The target is a cupin from Actinomycetes.

Target sequence, which may be one domain of the protein: MTLAGKNLDTPDQKRSFEHGDMNVVTIAGATIVRAVFNPGWCWSTDIKPAAGTASCQVPHTGIVLSGRFAVRMDDGSETEFGPGDGHVISAGHDAWVVGDEPCVLIDIASAPPDAG

Starting minibinder sequence: QEEEELEEEEEEFFKNNAAWIMFLFIAMDFVKKAKKNGGLSEELLKEMRKKLEKKFGGNEKLVEIFYRRLLKVLQ

The predicted pose of the binder on its target:
Amino acid sequence: MTLAGKNLDTPDQKRSFEHGDMNVVTIAGATIVRAVFNPGWCWSTDIKPAAGTASCQVPHTGIVLSGRFAVRMDDGSETEFGPGDGHVISAGHDAWVVGDEPCVLIDIASAPPDAG
Amino acid sequence: QEEEELEEEEEEFFKNNAAWIMFLFIAMDFVKKAKKNGGLSEELLKEMRKKLEKKFGGNEKLVEIFYRRLLKVLQ
């Protein structure tokens, strides 16, 4: 049985970049991220240089706490998410902050794969 | 044959958001260093491998997976 917790304000990892930051906790096989993306943030300009792929290939499950962001899938479909919206986004997309307020979201993932 | 197996494992490894986040943070550091240095150098490449070996502590498969992805990003 597992019962464990951590606080995103005391994260295991924090990364600040030009248009935002990410706080990460890893809790007994789960990874939870709080991302703050400021106006002007766009995956293809802010993340792509370090990602090594033409579009984001990472699936996301999460929820927006405040602000708004838009997602465009490789097939051209597009959706905007705002406060309280849960989202499931499959591999193959771009994303950007909408409006003049930061987008704050929570993203949840399973534990890192065991490579060996 | 060994390189082909690593490519398959690399693709599977990075489908996980948690694994991707680990890579992203490391990659951001080295993208910044390469930009400041005016490109890749042998010194930077040695630093990259040392960082990955420290991070993954003798898991040679993970070290190679991350190292190969970093090279793709920095080239």
């Amino acid at each position: 049985m597992t019962l464990a917790g951590k606080n995103l304000d005391t994260p295991d990892q924090k990364r600040s970049f030009e248009h935002g930051d990410m706080n990460v906790v890893t809790i007994a096989g789960a990874t939870i991220v709080r991302a703050v993306f400021n106006p002007g943030w766009c995956w293809s300009t802010d993340i792509k240089p370090a990602a090594g792929t033409a579009s984001c290939q990472v699936p996301h499950t999460g929820i927006v706490l405040s602000g708004r962001f838009a997602v465009r899938m490789d097939d051209g479909s597009e959706t905007e998410f705002g406060p309280g919206d849960g989202h499931v986004i499959s591999a193959g997309h771009d994303a950007w902050v909408v409006g003049d307020e930061p987008c704050v979201l929570i993203d949840i993932a399973s534990a890192p794969p065991d490579a060996g | 044959q060994e390189e082909e197996e690593l490519e398959e494992e690399e693709e599977e490894f990075f489908k996980n958001n948690a694994a991707w986040i680990m890579f992203l943070f490391i990659a951001m550091d080295f993208v910044k260093k390469a930009k400041k240095n005016g490109g890749l150098s042998e010194e930077l490449l040695k630093e990259m491998r040392k960082k990955l070996e420290k991070k993954f502590g003798g898991n040679e498969k993970l070290v190679e997976i991350f190292y190969r992805r970093l090279l793709k990003v920095l080239q």

All structures and effects on binding described here are computed, not measured, and may be mistaken.

The first mutant carries K15R, and its predicted effect on binding is a probable wash. The binder's K15, in helix 1, only grazes the target's P59. Arginine comes near Q57 and V58 as well, but just as loosely. The swap keeps the positive charge and forms no firm contact, which may be why it matters so little. The starting sequence remains the best design so far.

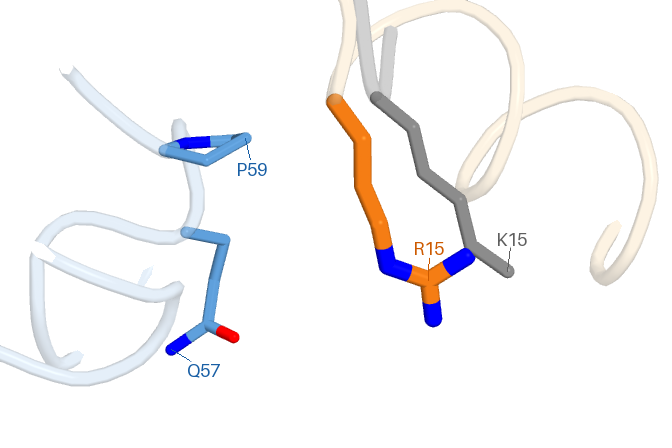
The K15R swap beside Q57 and P59, with the old side chain in gray, the new one in orange and the target's residues in blue. Here and below, any dashes link polar atoms that lie close in one sampled model; the description keeps to bonds found in a majority of the models.

Under the K15F and R69T mutant, interaction with the target is predicted to be disfavoured. In the starting design, the binder's K15 lies loosely against the target's P59, and R69, in helix 4, brushes A51 and T53. The mutant cannot be placed on the target with confidence, so its contacts are unknown. Both swaps remove a long, positively charged side chain, but the light original contacts do not explain the loss, and neither swap can be singled out. Both are dropped.

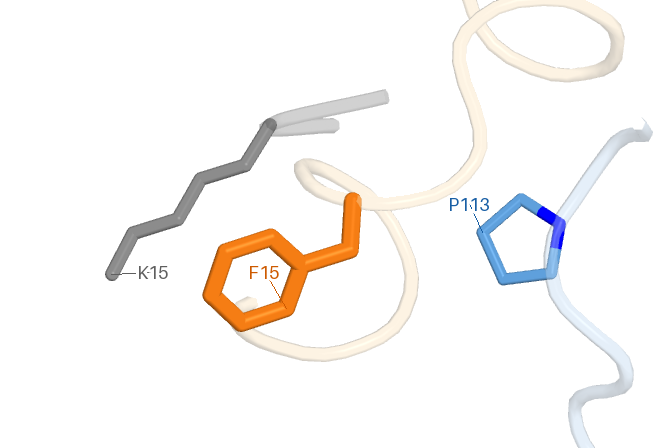
K15F near the target's P113, with the mutant laid onto the earlier design's pose.

Should K61E be adopted, the target is expected to be held about as tightly. The binder's K61, in helix 4, rests against the target's A115 and makes a hydrogen bond to its backbone. Glutamate reverses the charge and keeps no lasting contact. This bond, close to the end of the target chain, therefore seems to contribute little. The starting design is retained.

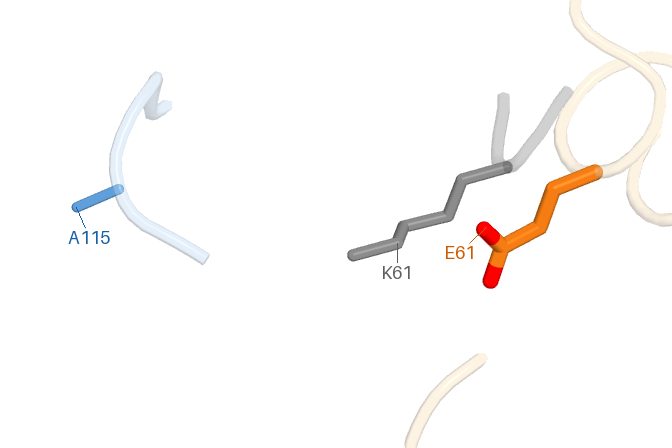
K61E beside the target's A115.

The next mutant, W20F, is predicted to bring a large improvement in binding. The binder's W20, in helix 2, lies against the target's A51 and V58. Phenylalanine keeps these contacts and adds I47. Its smaller, wholly nonpolar ring probably fits among these aliphatic side chains better than the broad indole does.

The rest of the interface adjusts too. The binder's N16 gains a hydrogen bond to the backbone of the target's S110, and its I21 reaches the target's M22. Meanwhile, the binder's own M22 leaves the target's P112, and its K32 comes near the like-charged target residue R15. W20F is carried forward as the best design so far.

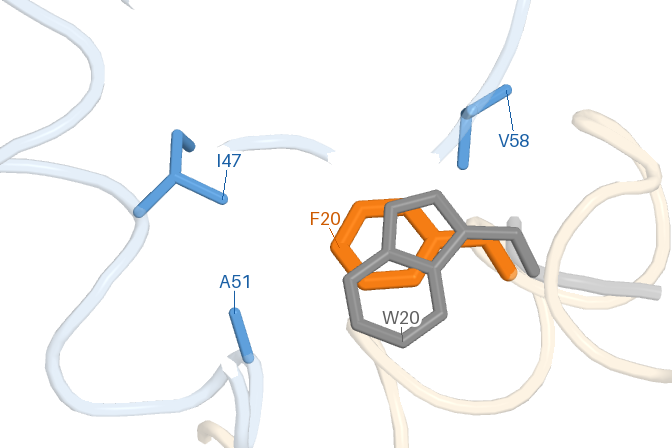
W20F among the target's I47, A51 and V58.

Under the D29V mutant, interaction with the target is predicted to be strongly disfavoured. The binder's D29, in helix 2, forms a salt bridge with the target's R15, whereas valine hardly reaches that arginine. The binder's K32 also moves away from R15, and K61 loses its contact with the target's A115. The missing salt bridge is the likeliest cause, since a nonpolar side chain cannot balance the arginine's charge. Valine is also less suited to a helix. D29 stays.

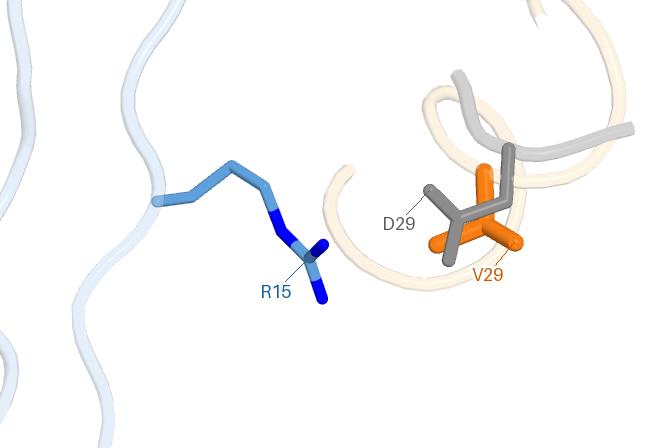
D29V opposite the target's R15.

Should F20Y and L62F be adopted together, the target is expected to be held far more weakly. The binder's F20 sits among the target's I47, A51 and V58, while L62, in helix 4, touches A115. No reliable bound arrangement emerges for the mutant. Tyrosine may push a hydroxyl into a snug nonpolar site, which would agree with phenylalanine outperforming the larger tryptophan. However, the added bulk at position 62 could equally be responsible. Neither swap is kept.

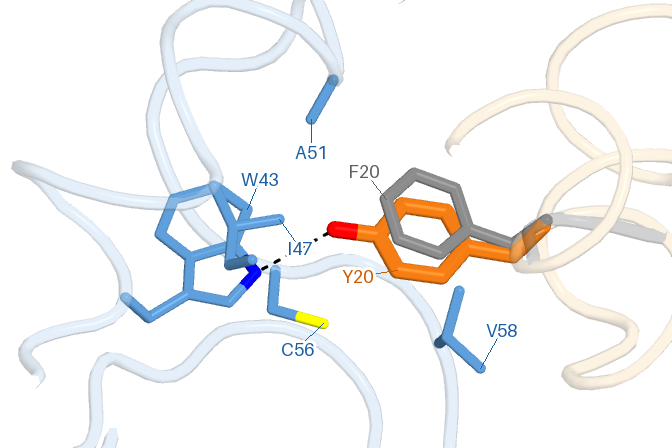
F20Y with the target's W43, I47, A51, C56 and V58.

For F13W, the prediction is a probable impairment of binding. The binder's F13, in helix 1, lies against the target's P113 and A115, and tryptophan extends this contact to P112. The binder's N59 also gains a hydrogen bond to the backbone of A115, while K61 loses touch with that residue. These contacts do not readily explain the decline, but they show that covering more of the target need not help. W20F alone remains the best design so far.

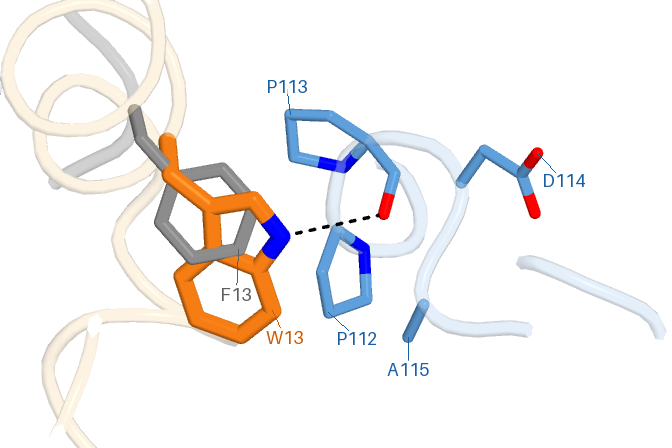
F13W alongside the target's P112, P113, D114 and A115.

Under the N16M mutant, interaction with the target is predicted to be strongly disfavoured. The binder's N16 occupies the loop between helices 1 and 2. It makes hydrogen bonds to the target's S110 and to the backbone of S110 and A111, and it rests against P113. With methionine, the binder's placement becomes uncertain. A short amide can both donate and accept hydrogen bonds, and asparagine often stabilizes the turn into a helix. Methionine probably fills neither role, and the swap is discarded.

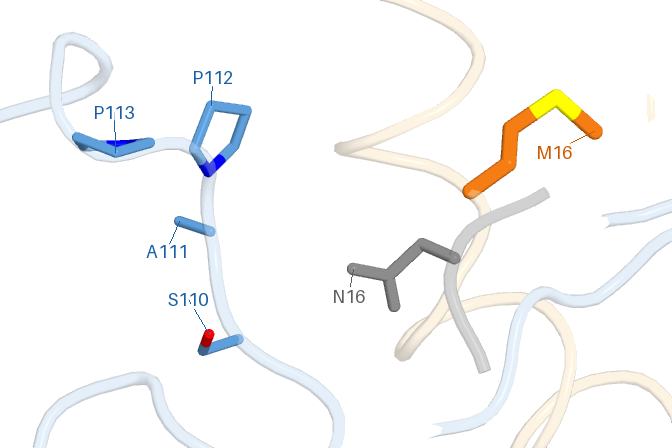
N16M beside the target's S110, A111, P112 and P113.

Should K15R and N17L be adopted together, the target is expected to be held more tightly. Like the lysine before it, the binder's R15 only skims the target's Q57, V58 and P59. The binder's N17, at the start of helix 2, touches V58 and makes a hydrogen bond to D107. Leucine gives up that bond but fits against V58, D107 and A109. Nearby, the binder's F13 and N16 both reach the target's P112, although N16 loses some of its hydrogen bonding to S110.

Because K15R alone made little difference in the starting design, N17L is the likelier source of the gain, perhaps by filling this space more fully. It is not tested by itself, however. Both swaps join W20F in the best design so far.

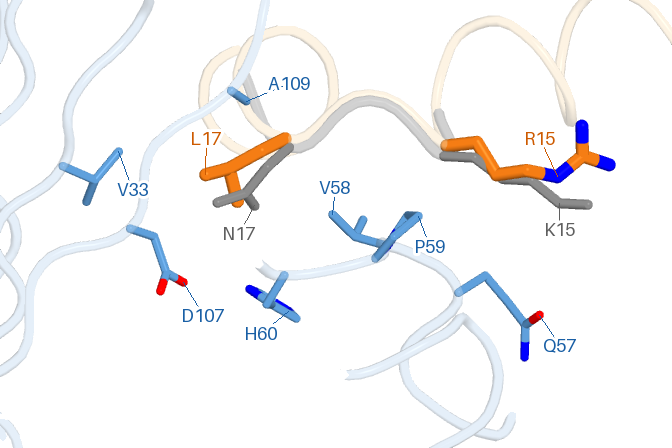
N17L and K15R with the target's V33, Q57, V58, P59, H60, D107 and A109.

The mutant combining R15L and N16H is predicted to impair binding. Leucine at binder position 15 settles against the target's Q57, where arginine made only glancing contact. Histidine at position 16 keeps P113 but loses P112 and the hydrogen bonds to the backbone of S110 and A111. The binder's F13 also parts from both prolines. A disturbed loop would agree with the N16M result, though R15L may share the responsibility. Neither swap is carried forward.

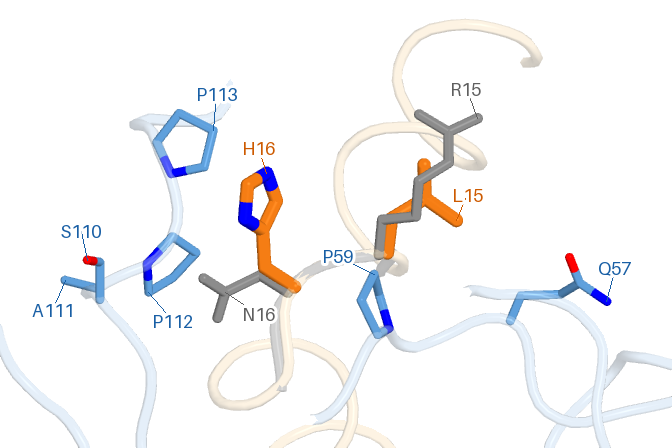
N16H and R15L with the target's Q57, P59, S110, A111, P112 and P113.

Under the F14M and N16V mutant, interaction with the target is predicted to be strongly disfavoured. The binder's F14, in helix 1, has only marginal contact with the target's V58, whereas N16 engages the stretch from S110 to P113. The mutant has no dependable position on the target. Valine's side chain cannot make hydrogen bonds, and every replacement of N16 accompanies a decline, so suspicion falls on N16V. F14M could still contribute by altering the binder's own packing. Both are set aside.

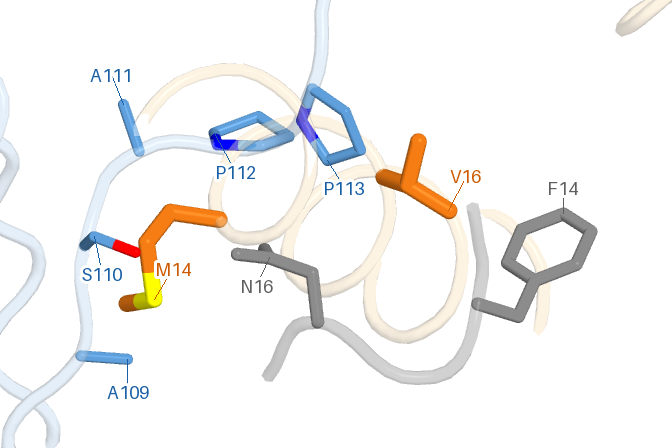
F14M and N16V near the target's A109 to P113, with the mutant laid onto the earlier design's pose.

Should F25I and K32L be adopted together, the target is expected to be held more weakly. The binder's F25, in helix 2, spreads across the target's Q13, R15, M22 and V24. Isoleucine keeps Q13 and R15, along with a backbone hydrogen bond to R15, but misses the nonpolar M22 and V24. Further along the helix, K32L removes a positive charge near the target's R15 and makes no persistent contact. Relieving that repulsion would ordinarily help, so the lost ring is the more plausible cause. The pair is not kept.

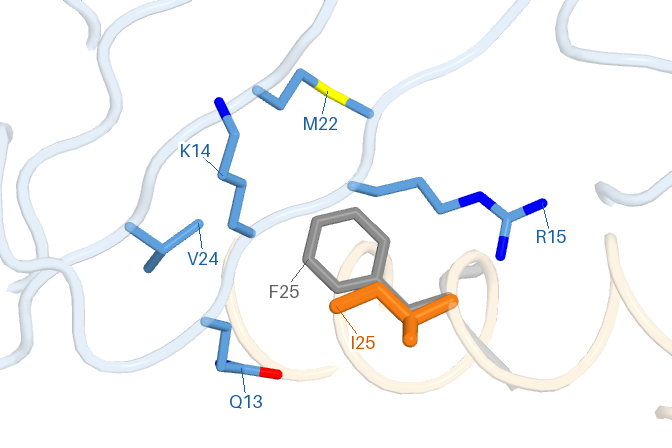
F25I against the target's Q13, K14, R15, M22 and V24.

For L24F with K46R, the predicted effect on binding is a probable wash. At binder position 24, in helix 2, phenylalanine meets the target's I47 and A50 just as leucine does. Position 46, in helix 3, stays clear of the target with either basic residue. The patch at I47 and A50 appears to accept a larger nonpolar group without rewarding it. The best design so far is unchanged.

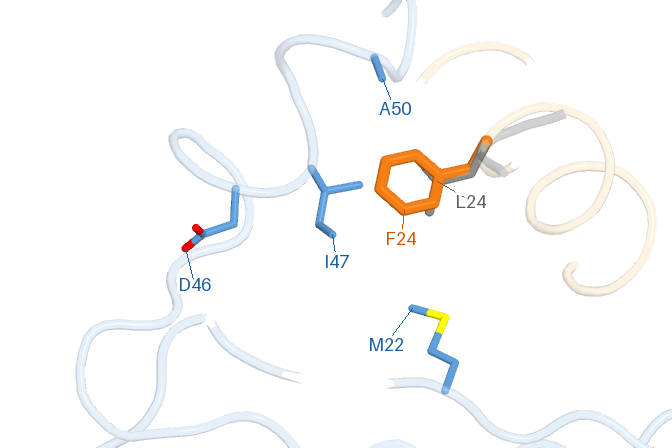
L24F near the target's M22, D46, I47 and A50.

Under the I21V and F25L mutant, interaction with the target is predicted to be strongly disfavoured. The binder's I21, in helix 2, presses against the target's M22 and V33, but the shorter valine only brushes V24 and V33. Leucine at position 25 retains Q13 and R15 while losing M22, V24 and the backbone hydrogen bond. The binder's A27 also leaves the target's A50. Shrinking two side chains on the same helix face probably leaves the target's nonpolar strand surface poorly covered, although their shares cannot be separated. Both swaps are dropped.

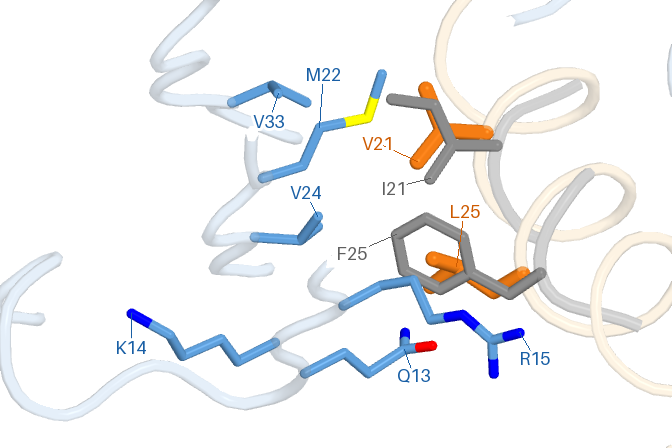
F25L and I21V over the target's Q13, K14, R15, M22, V24 and V33.

Should F13V and L17Q be adopted together, the target is expected to be held about as tightly. Valine at binder position 13 loses the target's P112 and A115 and scarcely meets P113. Glutamine at position 17 loses A109, but lies against V58 and D107 and restores a hydrogen bond to D107. Elsewhere, the binder's N16 recovers its bond to S110, its M22 returns to P112, and its F25 loses V24.

Gains and losses may be cancelling. The result also suggests that position 17 need not be nonpolar, and that leucine and glutamine may both suit it by being larger than asparagine. With no net gain, F13 and L17 stay.

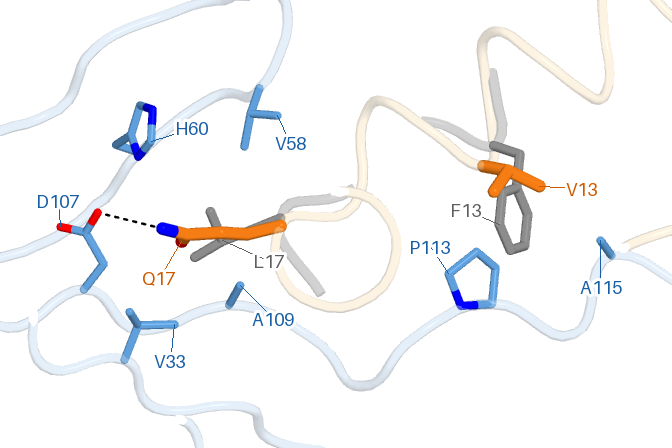
L17Q and F13V with the target's V33, V58, H60, D107, A109, P113 and A115.

The mutant combining A19N and L24I is predicted to leave binding much the same. The binder's A19, in helix 2, touches the target's P112, a contact that asparagine does not maintain. Isoleucine at position 24 keeps I47 and A50 and adds A51. The binder's F13 slips off P112 and P113, and N16 loses its bond to the backbone of S110. Either these losses are minor or the added packing offsets them. Neither swap is adopted.

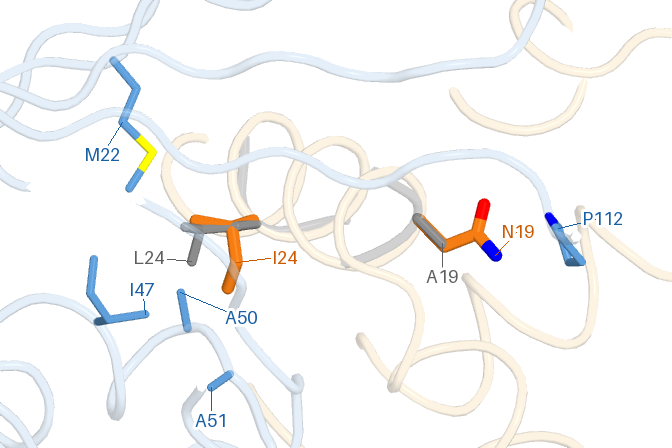
L24I and A19N with the target's M22, I47, A50, A51 and P112.

The best design overall carries K15R, N17L and W20F. It has a confidently modelled interface and is predicted to bind far better than the starting design.

Final sequence: QEEEELEEEEEEFFRNLAAFIMFLFIAMDFVKKAKKNGGLSEELLKEMRKKLEKKFGGNEKLVEIFYRRLLKVLQ

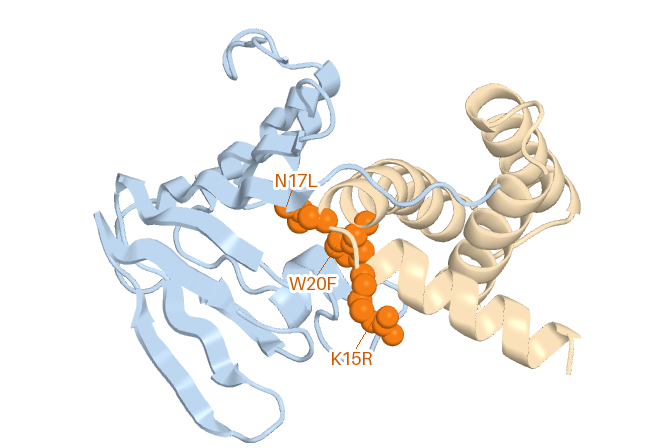
The whole final complex, with the target in pale blue, the binder in pale orange and the side chains that differ from the start as orange spheres.

Against this target, the predictions favour a binder whose second helix presents well-fitted nonpolar side chains, with polar anchors on either side. Position 20 does best with phenylalanine against the target's I47, A51 and V58. The binder's I21 and F25 cover the strand surface formed by the target's M22, V24 and V33, and mutants that shrink them fare worse. Position 17 appears to suit leucine or glutamine beside the target's V58 and D107, while position 24 tolerates leucine, isoleucine or phenylalanine against I47 and A50. The favoured anchors are asparagine at position 16, bonding to the target's backbone at S110 and A111, and aspartate at position 29, paired with the target's R15.

The predictions argue against replacing either anchor with a nonpolar residue, against tryptophan at position 13 or 20, and, less certainly, against tyrosine at position 20. The binder's contact with the target's A115 through K61 appears dispensable, and lysine or arginine serves at position 15.